The target is the bacterial phosphocarrier protein HPr: MQKEIILKSTVGLHAKIASKLVQLATKYSVDVKLYYNDQVVDAKSILGLMSLAIPSGENIKLVANGEQAEIAIDEIVKLLG

The starting binder is a nanobody, numbered sequentially along its chain: ELQLVESGGGLVQAGGSLTVSCAASGFTVSDNWVGWSRQAPGKERELVAMITTDGDTYYADTVEGRFTISRDNAKNTLYLQMNSLKPEDTAMYYCVANIVIVEGGRRVYYQYWGQGTQVTVSG

A model of the two together, with the target as the first chain:
Amino acid sequence: MQKEIILKSTVGLHAKIASKLVQLATKYSVDVKLYYNDQVVDAKSILGLMSLAIPSGENIKLVANGEQAEIAIDEIVKLLG
Amino acid sequence: ELQLVESGGGLVQAGGSLTVSCAASGFTVSDNWVGWSRQAPGKERELVAMITTDGDTYYADTVEGRFTISRDNAKNTLYLQMNSLKPEDTAMYYCVANIVIVEGGRRVYYQYWGQGTQVTVSG
């Protein structure tokens, strides 16, 4: 399952938001990858998410695979969008 | 082969200090984002400290002012100095590294963990 969103958090993918994303990705039976430009990071990777330093307003792609991909994507979009 | 080996954990009294170490092999600590996470019983893992390739640092609010992350490039080792320890700092402390590999024209981010070292703070 794939979804493209605009990162609307005013601080971007900052440490606090990245931590919540990791918690959501770990909660569900899912593998989630985040694509930004030519970069790919596992949504469970806190250092990877922070190292991308994605600014607010940037377009990102979420790719989820697993039994709970749809619910995981919905929750992640609520967090980021 | 990438390895992260933590050491230096133990039992310490509240208010005390302790330094934990992470010996790295298979990559260069100063060339990568590295940090420390901790997991207390019944809680989620929490990133407590991080140092970037440029030497910039990040600390969780719960430890800022008490913990200091540093590295020794000659020993390829990451440190966490913990001062003014509190019982709530009791946790398994994990070294974590962010490794970037170029695959198929993309930068793919891989995260590696050590086995952890236990820190117990008694009141």

The site on HPr has two main parts. A helical patch, including A15, I46, L47, M50 and S51, meets the binder's W33, Y58, V96 and N98, along with the binder's own L47 and M50. Beside it, the target's stretch from D38 to V41 pairs backbone to backbone with the binder's CDR3 loop. Every structure and binding outcome here comes from prediction, not measurement.

In the first trial, the binder's framework Y58 starts against target A15 and M50, while its Q111, in CDR3, hydrogen-bonds to target S45 and the backbone of I46 and L47. Does Y58->L with Q111->S strengthen binding? No, predicted binding gets far weaker. The variant has no reliable pose to inspect. Leucine may cover less surface and serine may fall short of the backbone, but the two effects cannot be separated.

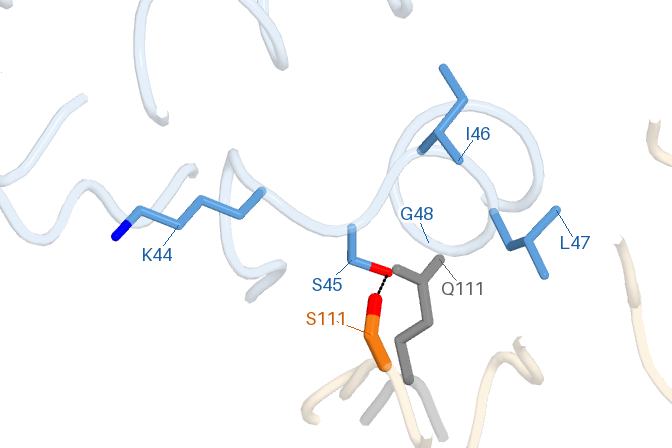
Q111->S beside target K44 to G48, with the old side chain gray, the new one orange and target residues blue. These views use one predicted model apiece and draw its polar contacts as dashes; some don't hold up in repeat predictions, and the text doesn't count them.

The binder's G35, in CDR1, only grazes target L47. Might the G35->R variant be expected to bind more poorly? Yes, poorer binding is expected. Its placement is uncertain, but a long, charged side chain probably fits badly beside a hydrophobic leucine.

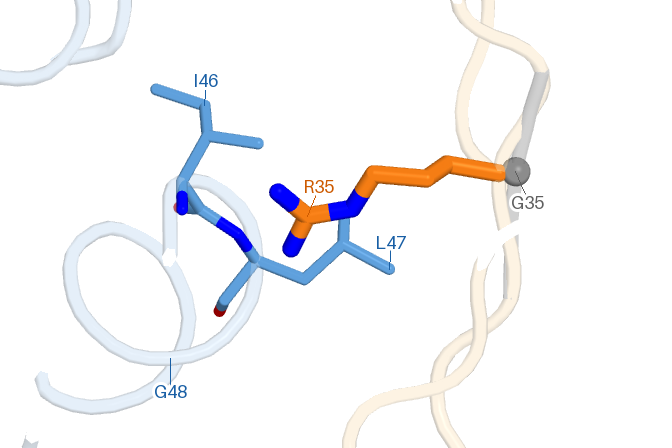
G35->R laid onto the earlier pose, near target I46, L47 and G48.

In CDR3, Y109 lies against target Q39, V41, G48 and L52, hydrogen-bonds to Q39 and pairs its backbone with V40. How would you describe the impact of Y109->Q on predicted binding? Negligible, most likely. Glutamine keeps the links to Q39, V40 and V41, leaves G48 and L52, and adds a hydrogen bond to target S51, while binder R107 gains contact with target D38. These gains may offset the lost packing.

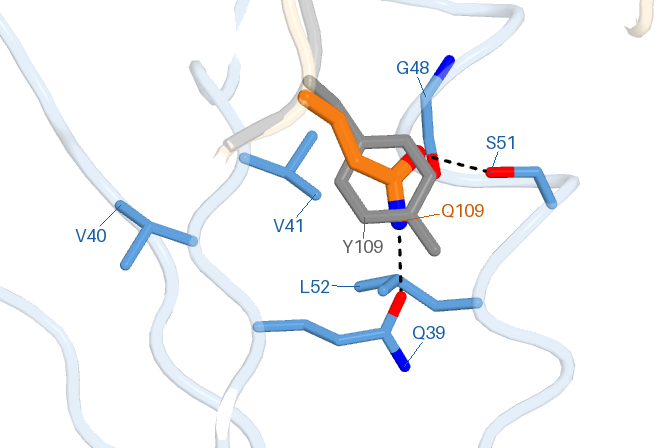
Y109->Q among target Q39, V40, V41, G48, S51 and L52.

The starting design still stands, with Y109 spanning the target's strand and helix and Q111 bonded to target S45, I46 and L47. Can Y109->S with Q111->W be regarded as beneficial? No, the pair is predicted to be highly detrimental. No dependable pose emerges. Serine may leave a gap, and tryptophan may be too bulky for glutamine's place.

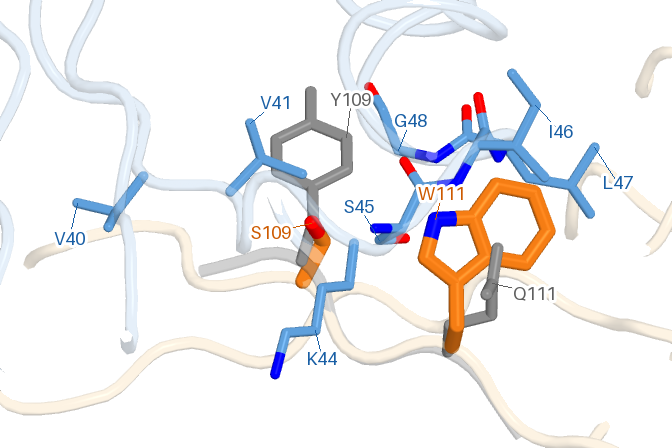
Y109->S and Q111->W laid onto the earlier pose, near target V40, V41 and K44 to G48.

R107, in CDR3, makes backbone hydrogen bonds with target D38 and V40 and rests on Q39. Would you expect R107->K to loosen the binder's hold? No, the modelled hold is about the same, and the change is not kept. Lysine makes the same contacts, plausibly because the hydrogen bonds belong to the main chain and both side chains are long and positive.

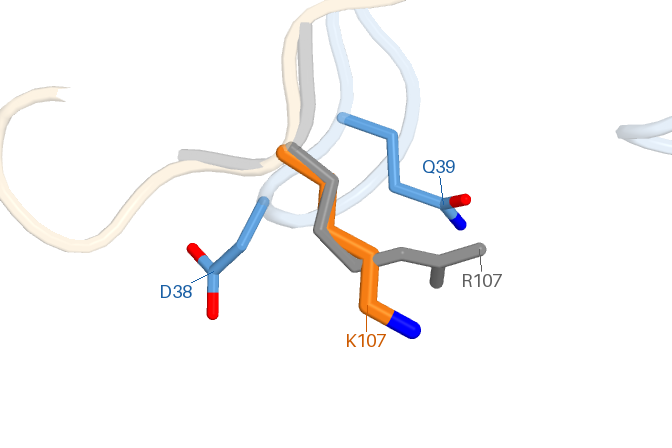
R107->K beside target D38 and Q39.

Its CDR3 neighbour V108 makes only slight contact with target V40. Does V108->L strengthen binding? No, predicted binding gets weaker. The variant cannot be placed with confidence, and so slight a contact does not explain the loss. Valine favors extended backbones, so it may help this part of the loop pair with the target.

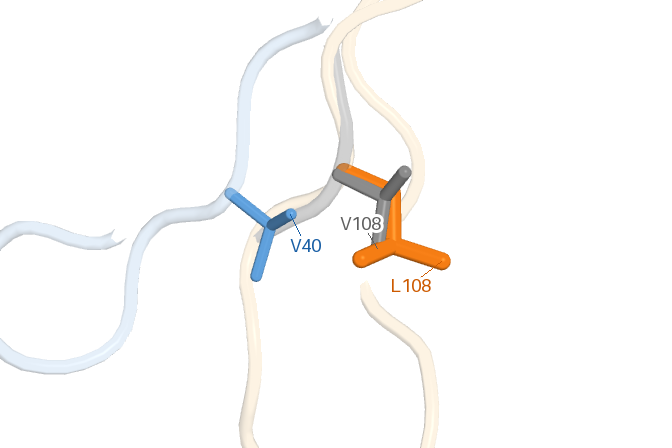
V108->L beside target V40.

Also in CDR3, G105 just brushes target D38, while Y109 has its hydrogen bond to target Q39 and its packing across strand and helix. Might a variant with G105->R and Y109->F bind more poorly? No; it is predicted to bind better, and it becomes the best design so far. F109 keeps the packing and backbone pairing without the Q39 hydrogen bond, and R105 still only brushes D38. Elsewhere, binder Q111 loses its bond to target S45, and binder R106 sits near the like-charged target K61. A more hydrophobic ring or attraction to acidic D38 could help, but neither change can be credited alone.

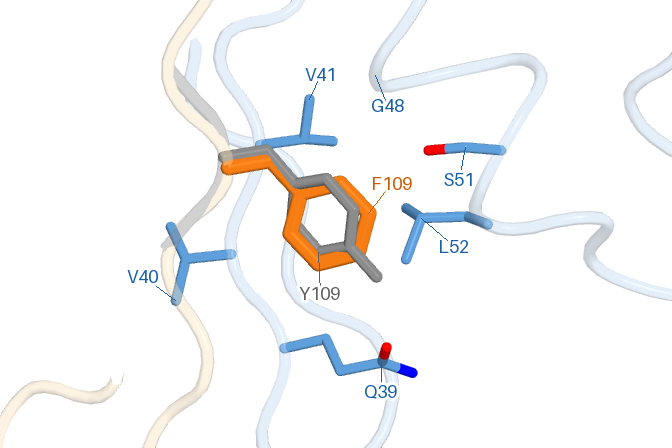
Y109->F among target Q39, V40, V41, G48, S51 and L52.

In CDR1, W33 leans on target M50 and S51. How would you describe the impact of W33->Q? Strongly negative, according to the prediction. No trustworthy pose results, but a flexible, polar glutamine is probably a poor substitute for a broad ring on this helix.

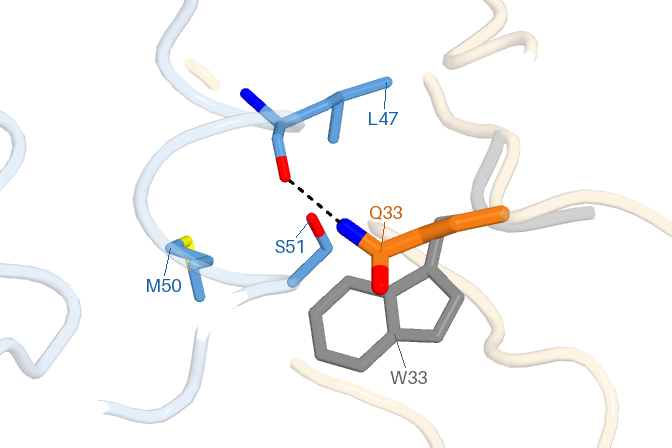
W33->Q near target L47, M50 and S51.

The binder's F109 now touches target Q39, V41, G48 and L52 and pairs with V40. Can F109->V be regarded as beneficial for engaging the target? No, it is computed to be very detrimental. Valine retains only V41 and the V40 pairing. Binder R107 gains contact with target D38, and Q111 regains its S45 bond, but three links vanish: binder D61's salt bridge to target K16, R106's contact with target D38 and R107's hydrogen bond to target Q39. Valine seems too short to replace the ring, and the interface may shift in response.

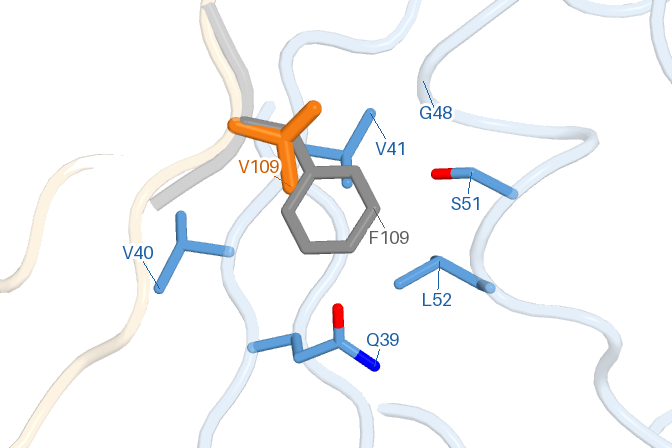
F109->V among target Q39, V40, V41, G48, S51 and L52.

Starting again from that ring and its contacts, would you expect F109->T to loosen the hold? Yes, the predicted hold loosens, though less than with valine. Threonine likewise keeps only target V40 and V41. Binder V108 gains contact with target V40 and Q111 bonds to target S45, while R106 leaves target D38. A short, branched side chain again appears to lack the reach.

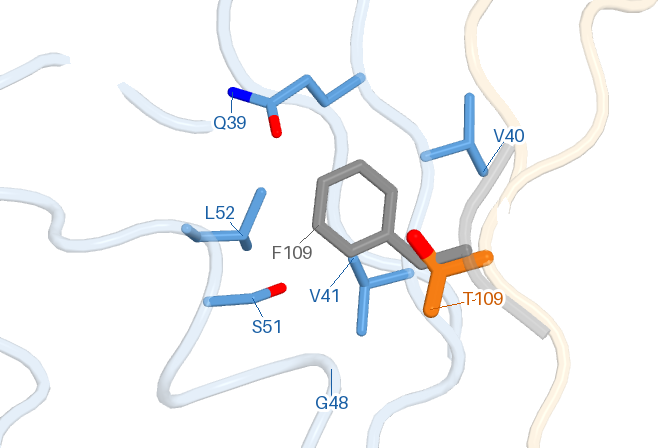
F109->T among target Q39, V40, V41, G48, S51 and L52.

R106, in CDR3, lies across target Y35, D38 and V40, close to the positive K61. Does R106->L strengthen binding? Yes, predicted binding strengthens, and L106 joins R105 and F109 in the best design so far. Leucine keeps D38 and V40 but gives up Y35. The likely gain is relief from charge repulsion, with a nonpolar side chain still covering V40.

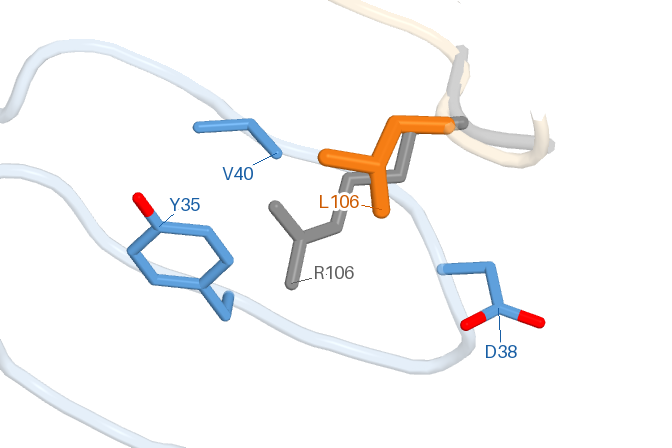
R106->L beside target Y35, D38 and V40.

With binder L106 on target D38 and V40, and binder G35 still skimming target L47, might G35->E together with L106->F bind more poorly? Yes, much poorer binding is expected. The pose is unresolved, and either change could be responsible. Glutamate may be as unwelcome at position 35 as arginine, or phenylalanine may crowd the strand.

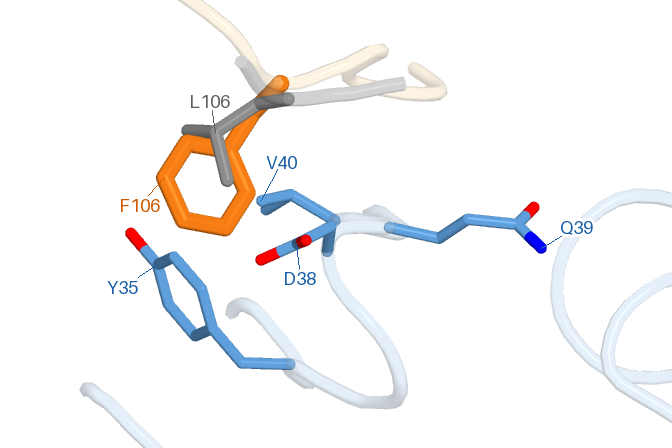
L106->F near target Y35, D38, Q39 and V40.

Return to the binder's W33, set against target M50 and S51. What impact would W33->Y have on predicted binding? Very little, most likely, so tryptophan stays. Tyrosine holds S51 but loses M50, while binder N98 gains a hydrogen bond to S51 and F109 also reaches it. Set beside the glutamine result, this suggests that an aromatic ring is what matters here.

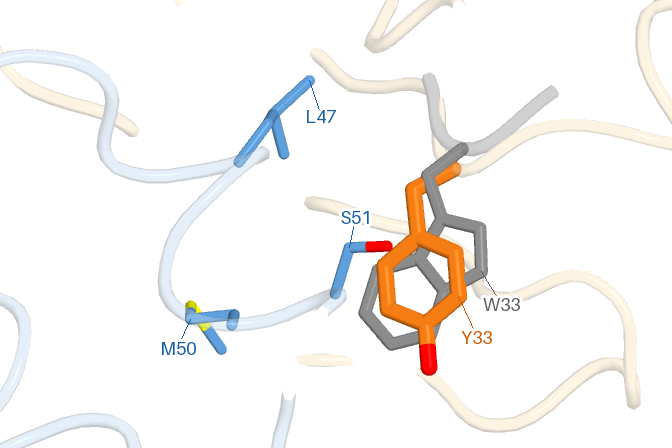
W33->Y near target L47, M50 and S51.

Binder R105 has only a glancing contact with target D38, while Q111 rests on target S45 and hydrogen-bonds to the backbone of I46 and L47. Can R105->G with Q111->G be considered beneficial? No, the prediction is a large loss. G105 still grazes D38, but G111 loses the backbone bonds and hardly reaches S45. New contacts from binder N98 and F109 to target S51 do not compensate. The missing glutamine is the likelier cause, although this trial does not isolate it.

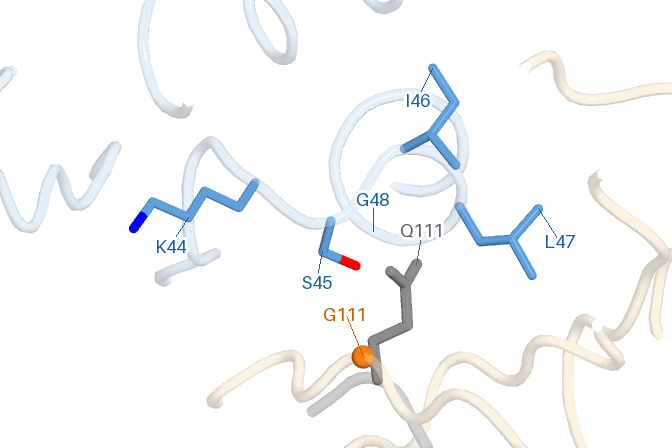
Q111->G beside target K44 to G48.

The binder's F109 still bridges target Q39 and V41 on one side and G48 and L52 on the other. Would you expect F109->Q to loosen the hold? Yes, it loosens in the model. Glutamine hydrogen-bonds to target Q39 and S51 and keeps V40 and V41, but leaves G48 and L52. These polar bonds apparently make up for tyrosine in the starting design, yet not for phenylalanine in this one.

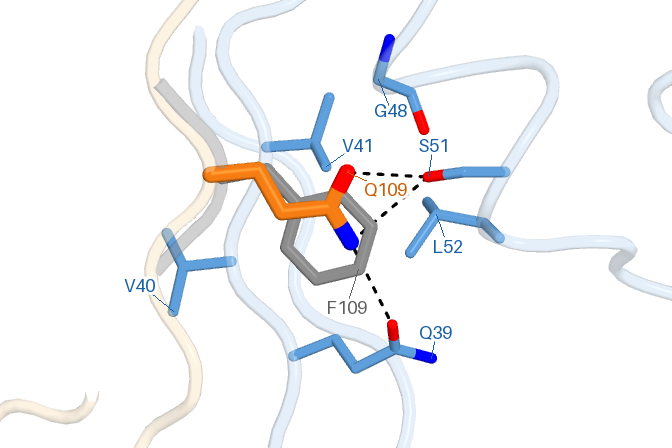
F109->Q among target Q39, V40, V41, G48, S51 and L52.

Binder R105 remains at the fringe of target D38. Does R105->K strengthen binding? No, predicted binding stays about the same, and arginine is retained. Lysine touches D38 just as lightly, and the binder's framework E44 gains a hydrogen bond to target Q23. The two positive side chains seem interchangeable here.

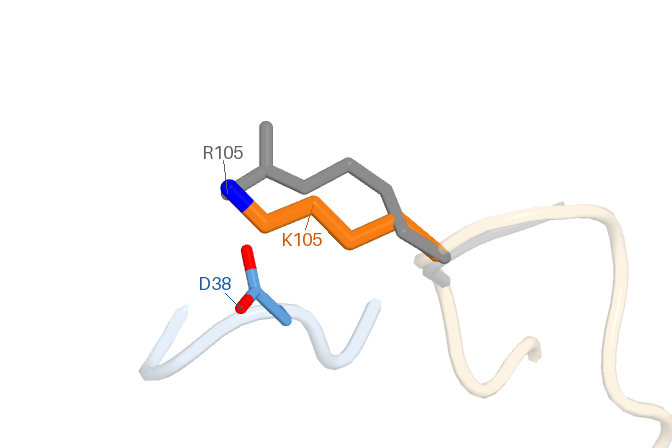
R105->K beside target D38.

With binder F109 lying against target Q39, V41, G48 and L52, might the F109->H variant bind more poorly? No; better binding is predicted, and the change is kept. Histidine hydrogen-bonds to Q39 and keeps V41 and the V40 pairing, while giving up G48 and L52, so that packing is evidently dispensable. A compact, flat ring with a polar nitrogen may suit the strand. Glutamine makes similar contacts and fares worse, however, so contacts alone do not explain the gain.

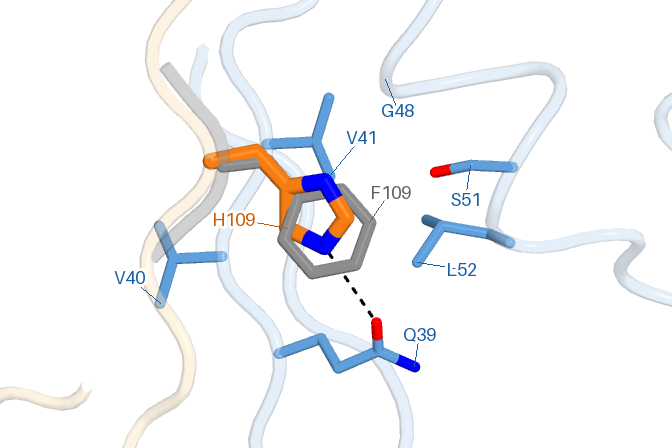
F109->H among target Q39, V40, V41, G48, S51 and L52.

The best design overall carries G105->R, R106->L and Y109->H, and is predicted to bind far better than the start: ELQLVESGGGLVQAGGSLTVSCAASGFTVSDNWVGWSRQAPGKERELVAMITTDGDTYYADTVEGRFTISRDNAKNTLYLQMNSLKPEDTAMYYCVANIVIVEGRLRVHYQYWGQGTQVTVSG

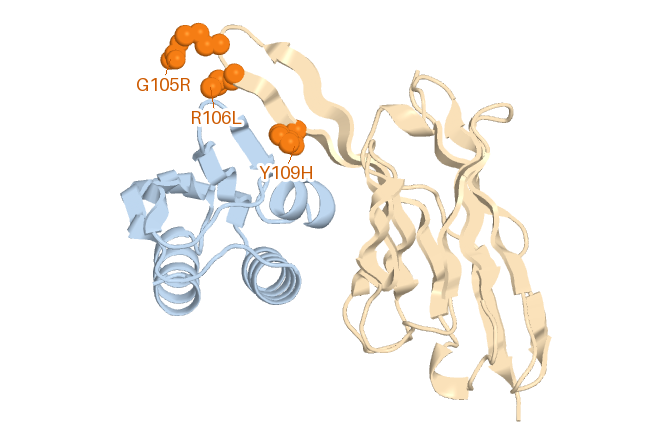
The final complex, with the target pale blue, the binder pale orange and the side chains that differ from the start as orange spheres.

The predictions favor a binder that holds both parts of the site, as this confidently modelled complex does. Along the strand, binder positions 107 and 109 supply the backbone pairing with target D38 and V40. Position 109 does best with a ring, especially histidine bonded to target Q39, and poorly with short, branched side chains. Position 106 prefers leucine to an arginine near target K61, and 108 prefers valine to leucine. Arginine or lysine serves at 105 and 107, with R105 forming a salt bridge to target D38 in the final model.

On the helical patch, the predictions favor an aromatic residue at binder position 33 and keeping glycine at 35, with no large, charged side chain beside target L47. They also support retaining Y58 on target A15 and M50, and Q111 on the backbone of target I46 and L47, although neither is changed on its own. Binder L47, M50 and V96 complete the hydrophobic cover, while binder E44 and D61 add polar links to target Q23 and K16.